The starting design is an 89-residue helical minibinder set against a VOC domain-containing protein from the Nitrospinae/Tectomicrobia group.

Target: MQLDGIHHLALAQGDIRRAEDFYTRILGGEVVRRIGAEESDRALKRMPQVWVRLGGVTFALNGAAPEPPQGHFVHTALKGRFEDLDAWLAAFRREGVRHFGPYGHGGTNSLSLYFHDPAGYLFEIGMDAGSWERAKAEVRKRGGLFGNPEDTYDIDAWERANRR

Starting design: KRRYQRRLKRRARRLLREVRRMARSPLYEEFKRESLTQGFNAANIMASFQRFIDDPDPNLSEEKLEDMEDYLNSVEKVLRWFRKYRRRR

A model of the two together, with the target as the first chain:
């Protein structure tokens, strides 16, 4: 038995026109489906939706009220290209997208940008710099932040926190 | 190098106290969401700083000390952003 990847992610957006604009114009996605424009959809009171493909993953963006996770670091990490770092930063600044980074992941060769989509869902763009030395240099150059240099997970601490 | 390592441990002790205070604040969860700093989990920071403070090896490599200093600087920035956020509330 085999799974071949992610078929889609469903995210309640509220305003699907704003979501479509963000996911296509800013993130570079392609609309692959629309629901709610046909008479049959209206007769069945179907929720309006736009489906946007980003790389190999489809986002099913619907008109239900957004419910972004509140107490946890739940997010979608998109794979970006390291050479595009400044282009993403420039786009986020131009478009008024709140963002955080560049962020260096200690013990890895990668760096990241974090942002919210228009509905408040947390996203990451993860980029492989090829080496930790390069990732450090690029993060420092831009006044970015660094995480824990030794590890990102402490199983004993997690077990203590979940013993309840 | 031993002097540098000791200075970083003293700094880690000071910042650890500030992180504990931030973690107890009722504003901390909202701050993390709005500032996109969820990757700076206070429990992980406290555990990491404590391990560094308690490390018995007096001769940690310069690279490890520099990486730890980068982490300390980053946590200090997040703490400053939290204090600013708190003042606005």
């Amino acid at each position: 038995m085999q799974l071949d990847g992610i078929h889609h992610l469903a995210l309640a957006q509220g305003d699907i026109r704003r979501a479509e604009d963000f996911y296509t114009r800013i993130l570079g996605g392609e609309v692959v489906r629309r629901i709610g424009a046909e008479e049959s959809d209206r007769a069945l009171k179907r929720m309006p939706q736009v489906w946007v493909r980003l790389g190999g993953v489809t986002f099913a963006l619907n008109g239900a009220a957004p419910e972004p996770p509140q107490g946890h670091f739940v997010h979608t990490a998109l794979k970006g290209r390291f050479e595009d770092l400044d282009a993403w930063l420039a786009a986020f600044r131009r478009e008024g997208v709140r963002h955080f980074g560049p962020y260096g992941h200690g013990g890895t060769n990668s760096l990241s940008l974090y942002f919210h989509d228009p509905a408040g869902y947390l996203f990451e763009i993860g980029m492989d710099a090829g080496s930790w030395e390069r990732a450090k240099a690029e993060v420092r150059k831009r006044g970015g932040l660094f995480g824990n240099p030794e590890d990102t997970y402490d199983i004993d601490a997690w077990e203590r926190a979940n013993r309840r | 190098k031993r002097r540098y390592q000791r200075r970083l441990k003293r700094r880690a002790r000071r910042l650890l106290r500030e992180v504990r205070r931030m973690a107890r604040s009722p504003l901390y969860e909202e701050f993390k969401r709005e500032s996109l700093t969820q990757g700076f989990n206070a429990a992980n920071i406290m555990a990491s700083f404590q391990r560094f403070i308690d490390d018995p090896d007096p001769n940690l490599s310069e690279e490890k000390l520099e990486d730890m200093e980068d982490y300390l600087n980053s946590v200090e920035k997040v703490l400053r952003w939290f204090r600013k956020y708190r003042r606005r509330r």

The binder's loop from L36 to F40 lies on a largely aromatic patch that includes target F100, Y103 and F115. Helix 3 sits near target N148 and D154, while helix 4 runs along the target loop from G143 to P149. All structures and outcomes here come from computational predictions of the interface, not from measurements. Each variant is built on, and compared with, the best design so far, called the working design.

## Variant 1: D70S

D70, on binder helix 4, forms a salt bridge with target R140 and rests against F146. With serine in its place, the binder is predicted to fall far behind the starting design. The variant has no reliable pose, but a short, neutral serine cannot make that salt bridge, which plausibly explains the loss. D70 stays.

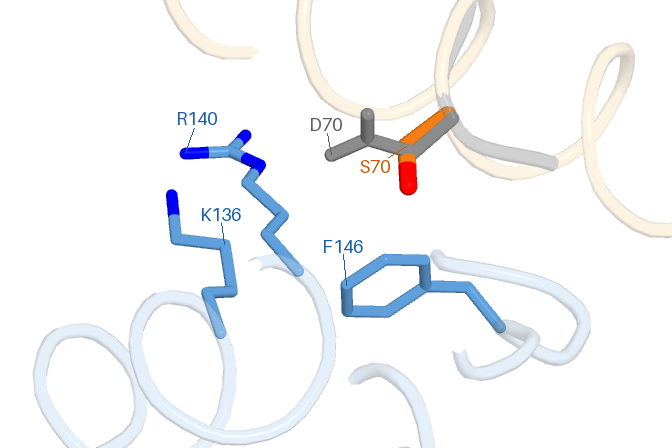
D70S overlaid on the earlier pose near target K136, R140 and F146, with the old side chain gray, the new one orange and target residues blue. Here and below, any dashes link polar atoms that lie close in one sampled model; the text follows the consensus of the predictions, so the two can differ.

## Variant 2: M46R

M46, on binder helix 3, has no consistent contact with the target. M46R is predicted to be favorable for binding. The arginine finds no steady partner in this model either, so the contacts don't explain the gain. M46R enters the working design.

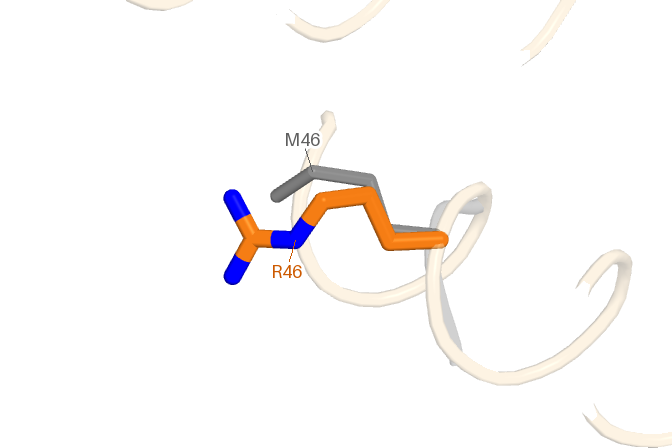
M46R, with no target residue close enough to draw.

## Variant 3: G39P

G39, in the binder loop, only grazes target F73 and Y103. With G39P, predicted binding improves. Proline nestles against target F73, F100, Y103 and Y114, although binder S48 loses its hydrogen bond to N148. The ring probably helps by filling an aromatic pocket and stiffening the loop. G39P is carried forward.

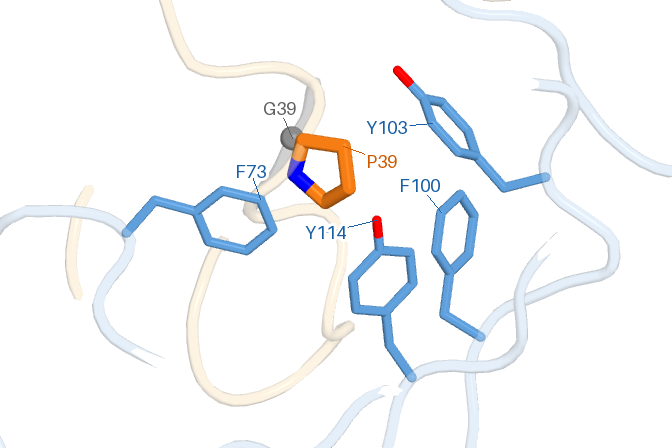
G39P among target F73, F100, Y103 and Y114.

## Variant 4: A43P

A43, on binder helix 3, touches target W158 and makes a backbone hydrogen bond to N162. Carrying A43P, the binder is expected to track the working design closely. Proline preserves both interactions, and binder S48 now touches target N148. Either small residue seems to fit, and A43 stays.

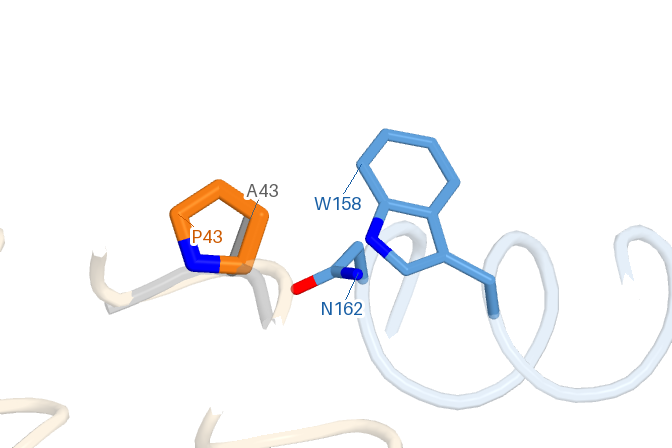
A43P beside target W158 and N162.

## Variant 5: A47V

A47, a turn further along, also rests on target W158. A47V is neutral for predicted binding. Valine meets the same tryptophan and gains no other partner, so its extra bulk appears to add little. The working design is unchanged.

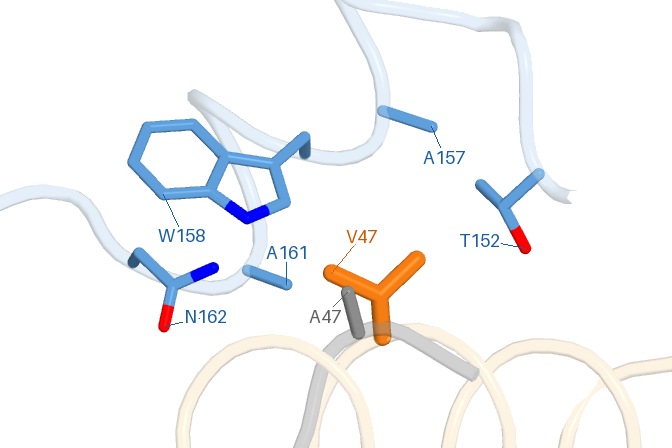
A47V near target T152, A157, W158, A161 and N162.

## Variant 6: P39L+M68W+Y71L+S74G

Binder P39 occupies the aromatic pocket. On helix 4, M68 touches target P149, Y71 covers G147 through P149, and S74 lies against L145 and F146, hydrogen bonding to the latter's backbone. With these four mutations, predicted binding weakens sharply. No dependable pose emerges and no single mutation can be blamed, so the set is dropped.

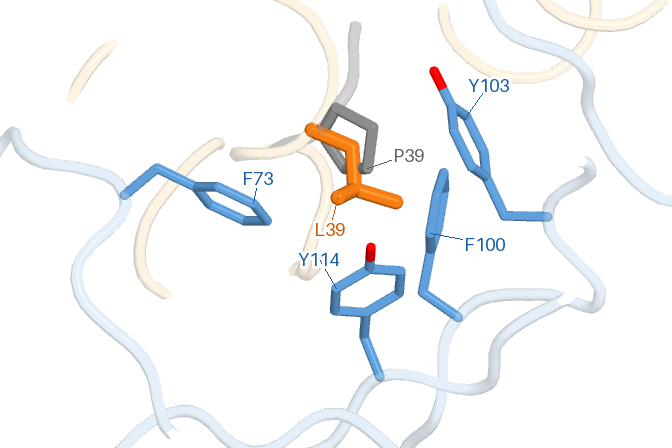
P39L with target F73, F100, Y103 and Y114.

## Variant 7: L36I

L36, in the binder loop, sits against target H99, Y114, F115 and H116. With isoleucine here, the binder is predicted to underperform the working design. I36 picks up target R98 and F100 but loses F115. Branching closer to the backbone may fit this hollow less well, despite similar hydrophobicity. L36 stays.

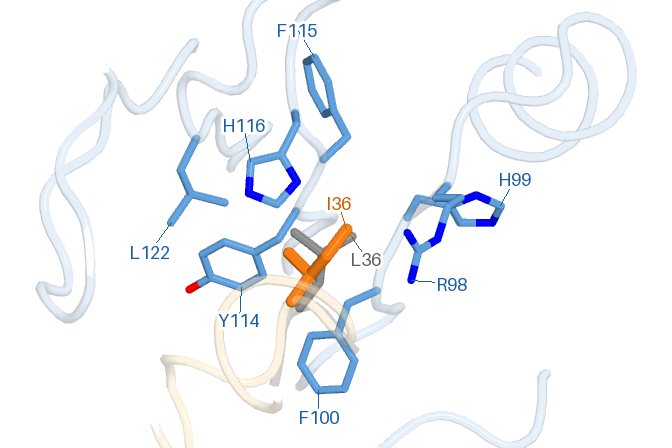
L36I amid target R98, H99, F100, Y114, F115 and H116.

## Variant 8: L36A+A43D+R51N+D67A

Binder L36 fills its hollow, A43 meets target W158 and N162, and R51 forms a salt bridge with D154. D67, on helix 4, pairs with target K136, hydrogen bonds to W132 and touches P149. The combination is predicted to be strongly unfavorable for binding. Its pose is uncertain, though removing a hydrophobic anchor and two salt bridges together is a plausible cause. None of it is kept.

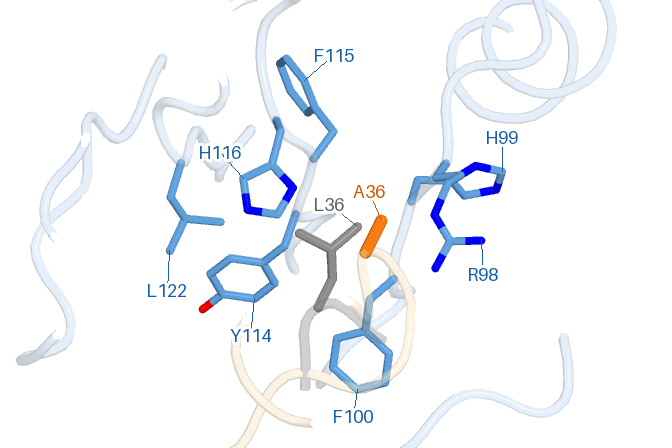
L36A overlaid on the earlier pose near target H99, Y114, F115 and H116.

## Variant 9: L36A+P39I+N44T+Y85F

Binder L36 and P39 both sit on the aromatic patch, N44 on helix 3 hydrogen bonds to target Y153 and W158, and Y85 on helix 4 has no regular partner. With this set, modelled binding weakens. A36 reaches only target F100, I39 keeps proline's partners, and neither T44 nor F85 makes a lasting contact. Binder R33 and T37 also lose contacts. The losses at positions 36 and 44 are likely contributors, though neither is isolated here. The set is discarded.

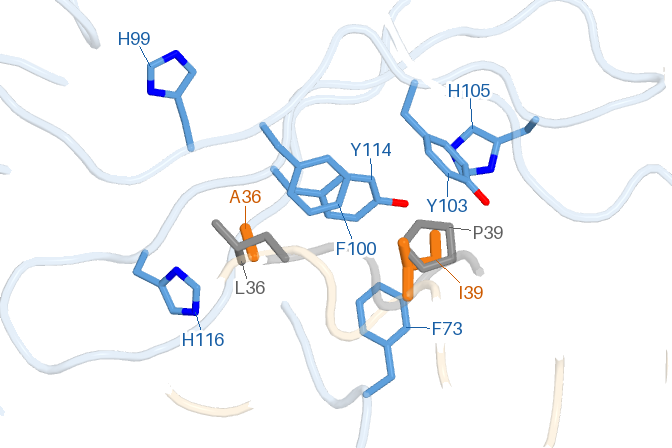
P39I and L36A near target F73, H99, F100, Y103, Y114 and H116.

## Variant 10: R33I+R46L+D67H+S74E

In the working design's current model, R33 on helix 2 hydrogen bonds to target Q70, and R46 now reaches N162. Binder D67 engages target W132, K136 and P149, while S74 hugs L145 and F146. Carrying all four mutations, the binder is expected to trail the working design badly. There is no trustworthy pose to inspect, but losing several polar interactions at once could be responsible. The working design stands.

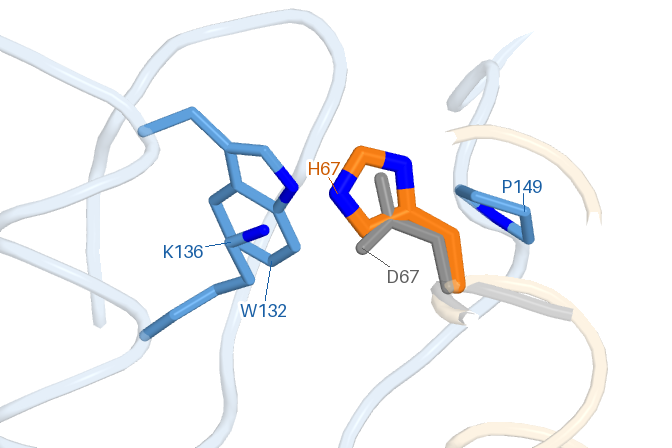
D67H overlaid on the earlier pose beside target W132, K136 and P149.

## Variant 11: Y71L

Binder Y71 lies across target G147, N148 and P149. Y71L is highly unfavorable for predicted binding. Leucine retains G147 and N148 but loses P149, and binder E63 ends up near the like-charged target E133. A flat aromatic ring probably covers this glycine and proline surface better than a branched chain can. Y71 stays.

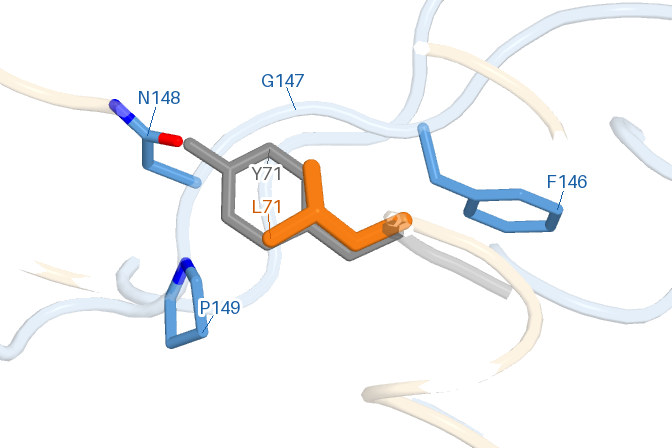
Y71L against target F146, G147, N148 and P149.

## Variant 12: L36A

This time the binder leucine that contacts target H99, Y114, F115 and H116 is changed alone. With L36A, predicted binding drops steeply. Alanine merely brushes target F100 and H116, presumably leaving the hollow empty. This could account for much of variant 8's decline, although variant 9 carries the same mutation with a milder penalty that the contacts don't explain. L36 is retained.

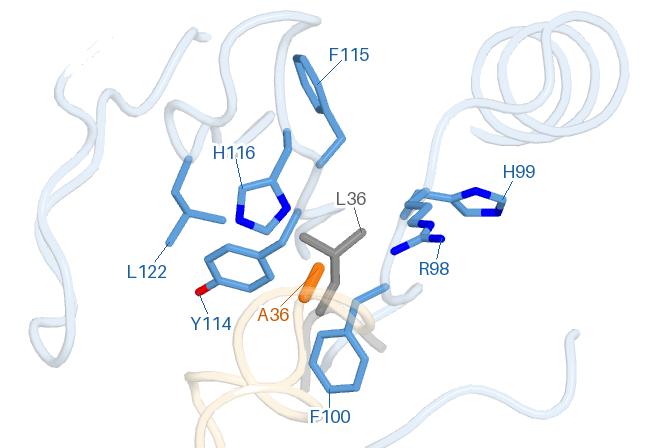
L36A near target H99, F100, Y114, F115 and H116.

## Variant 13: K1R+A43P+A47V+M68W

Binder K1 has no stable target contact, A43 meets target W158 and N162, A47 rests on W158, and M68 touches P149. With these mutations in place, the binder is predicted to outbind the working design. W68 spans target P149 and E150, V47 stays on W158, P43 only skims its partners, and R1 remains unengaged. Binder P39 loses target F73.

Since A43P and A47V each made little difference alone, tryptophan's broader coverage is a tempting explanation, but M68W is not tested by itself. All four join the working design.

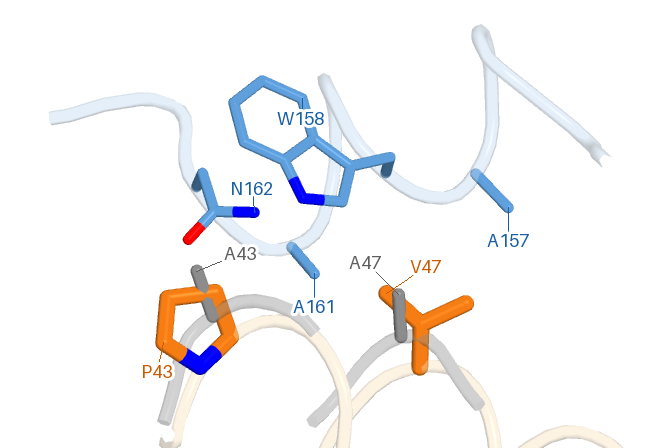
A47V and A43P beside target A157, W158, A161 and N162.

## Variant 14: R33Y

Binder R33 now makes only glancing contact with target H116. R33Y is computed to be neutral for binding. Tyrosine leans on H116 and hydrogen bonds to the backbone of target G120, while binder E34 gains a salt bridge with R98. These additions bring no clear benefit, perhaps because they lie at the interface's edge. R33 stays.

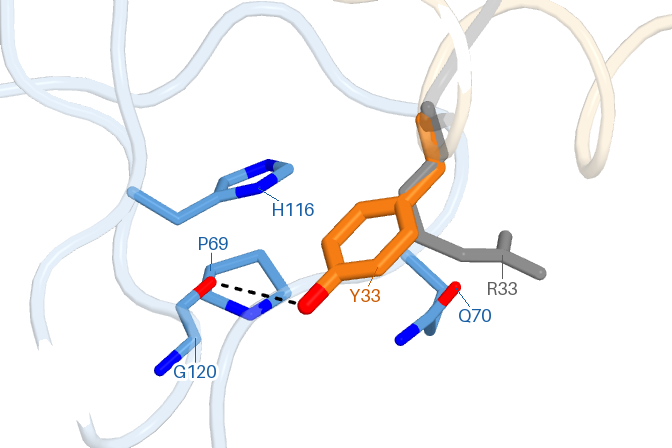
R33Y near target P69, Q70, H116 and G120.

## Variant 15: Y71S

Binder Y71 still covers target G147 through P149. With Y71S, modelled binding weakens greatly. Serine hardly reaches the stretch from F146 to P149. It offers a hydroxyl but no ring, so together with Y71L it suggests that this site needs tyrosine's broad face. The mutation is dropped.

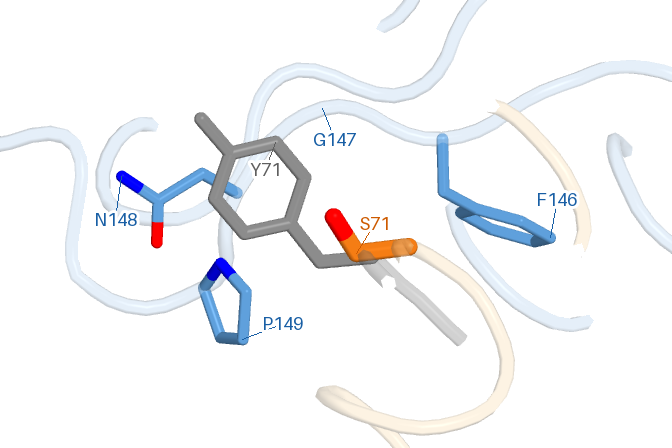
Y71S beside target F146, G147, N148 and P149.

## Variant 16: T37F+V47M+D67I+Y71Q

Binder T37 touches target F100, V47 rests on W158, D67 engages W132, K136 and P149, and Y71 covers G147 through P149. With this group included, the binder is predicted to fall well short of the working design.

F37 adds target L145, M47 shifts to D154, I67 moves to G106 and N148, and Q71 keeps only G147. Binder L36 also slips off target Y114 and F115. Losing the tyrosine ring and the K136 salt bridge probably contributes, though the effects can't be separated. Nothing is carried forward.

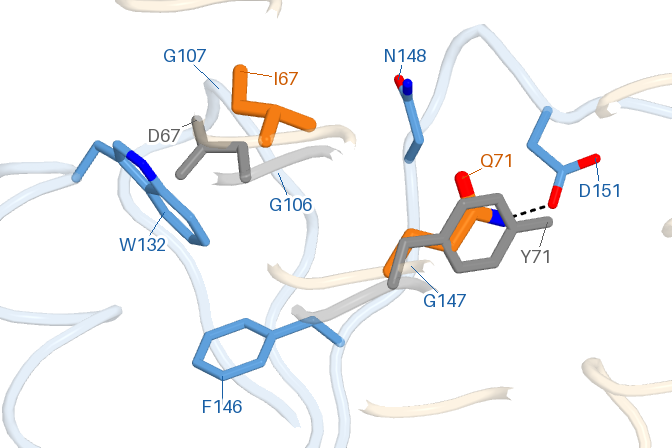
D67I and Y71Q near target G106, W132, F146, G147 and N148.

## Variant 17: F40E

F40, in the binder loop, nests among target F100, Y103, L145 and F146. F40E is predicted to be unfavorable for binding. Glutamate touches Y103 and hydrogen bonds to it but gives up the other three partners. That bond seems poor compensation for putting a charge in a hydrophobic pocket. F40 stays.

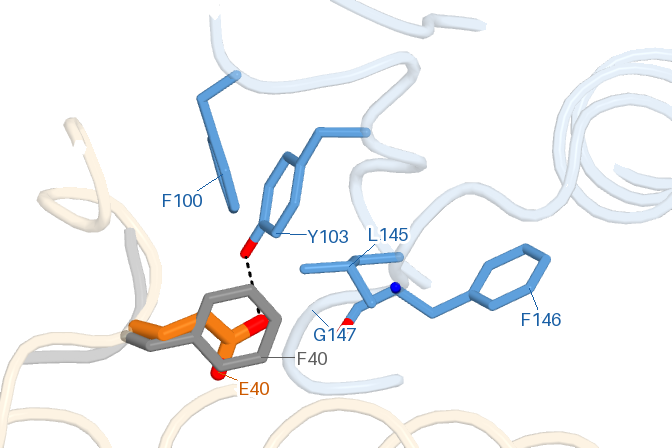
F40E among target F100, Y103, L145 and F146.

## Variant 18: V47A

Binder V47 rests on target W158, and this mutation restores the original alanine. With V47A, predicted binding holds steady. Alanine still reaches W158, which suggests that valine is not essential to variant 13's gain. The working design keeps V47.

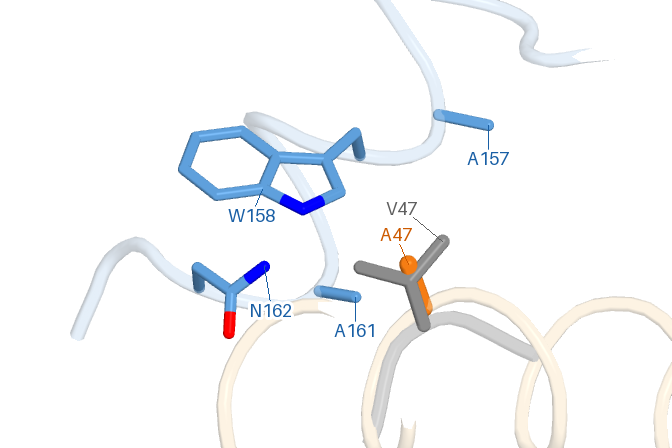
V47A beside target A157, W158, A161 and N162.

## What this target wants

The best design overall is variant 13, carrying K1R+G39P+A43P+M46R+A47V+M68W. It has a confidently modelled interface and is predicted to bind far better than the start.

Final design: RRRYQRRLKRRARRLLREVRRMARSPLYEEFKRESLTQPFNAPNIRVSFQRFIDDPDPNLSEEKLEDWEDYLNSVEKVLRWFRKYRRRR

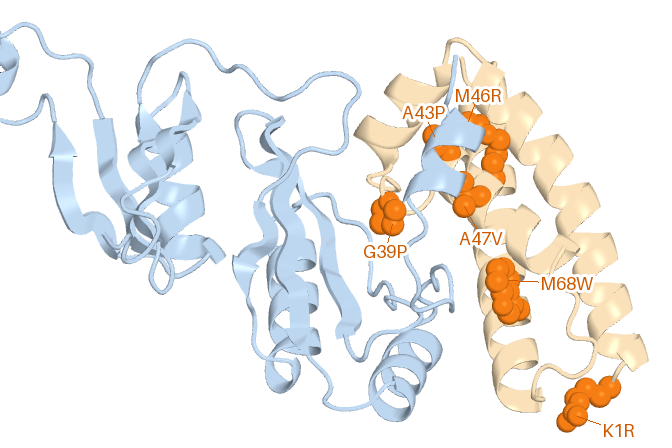
The final complex, with the target pale blue, the binder pale orange and side chains that differ from the start as orange spheres.

The predictions favor a binder loop with well-fitted hydrophobic residues: leucine at 36 against target H99, Y114, F115 and H116, proline at 39 against F100, Y103 and Y114, and phenylalanine at 40 reaching L145 and F146.

On helix 4, they favor tyrosine at 71 across target G147 through P149 and aspartate at 70 opposite R140. Aspartate at 67 facing K136, serine at 74 beside F146 and tryptophan at 68 over P149 and E150 also look well matched, but these positions change only in combinations. Arginine is preferred to methionine at 46, possibly for its hydrogen bond to target N162, while positions 33, 43 and 47 allow some variation.

The changes to avoid, by these predictions, are shrinking or reshaping L36, putting an acidic residue at 40, removing the charge at 70 and giving up the aromatic ring at 71.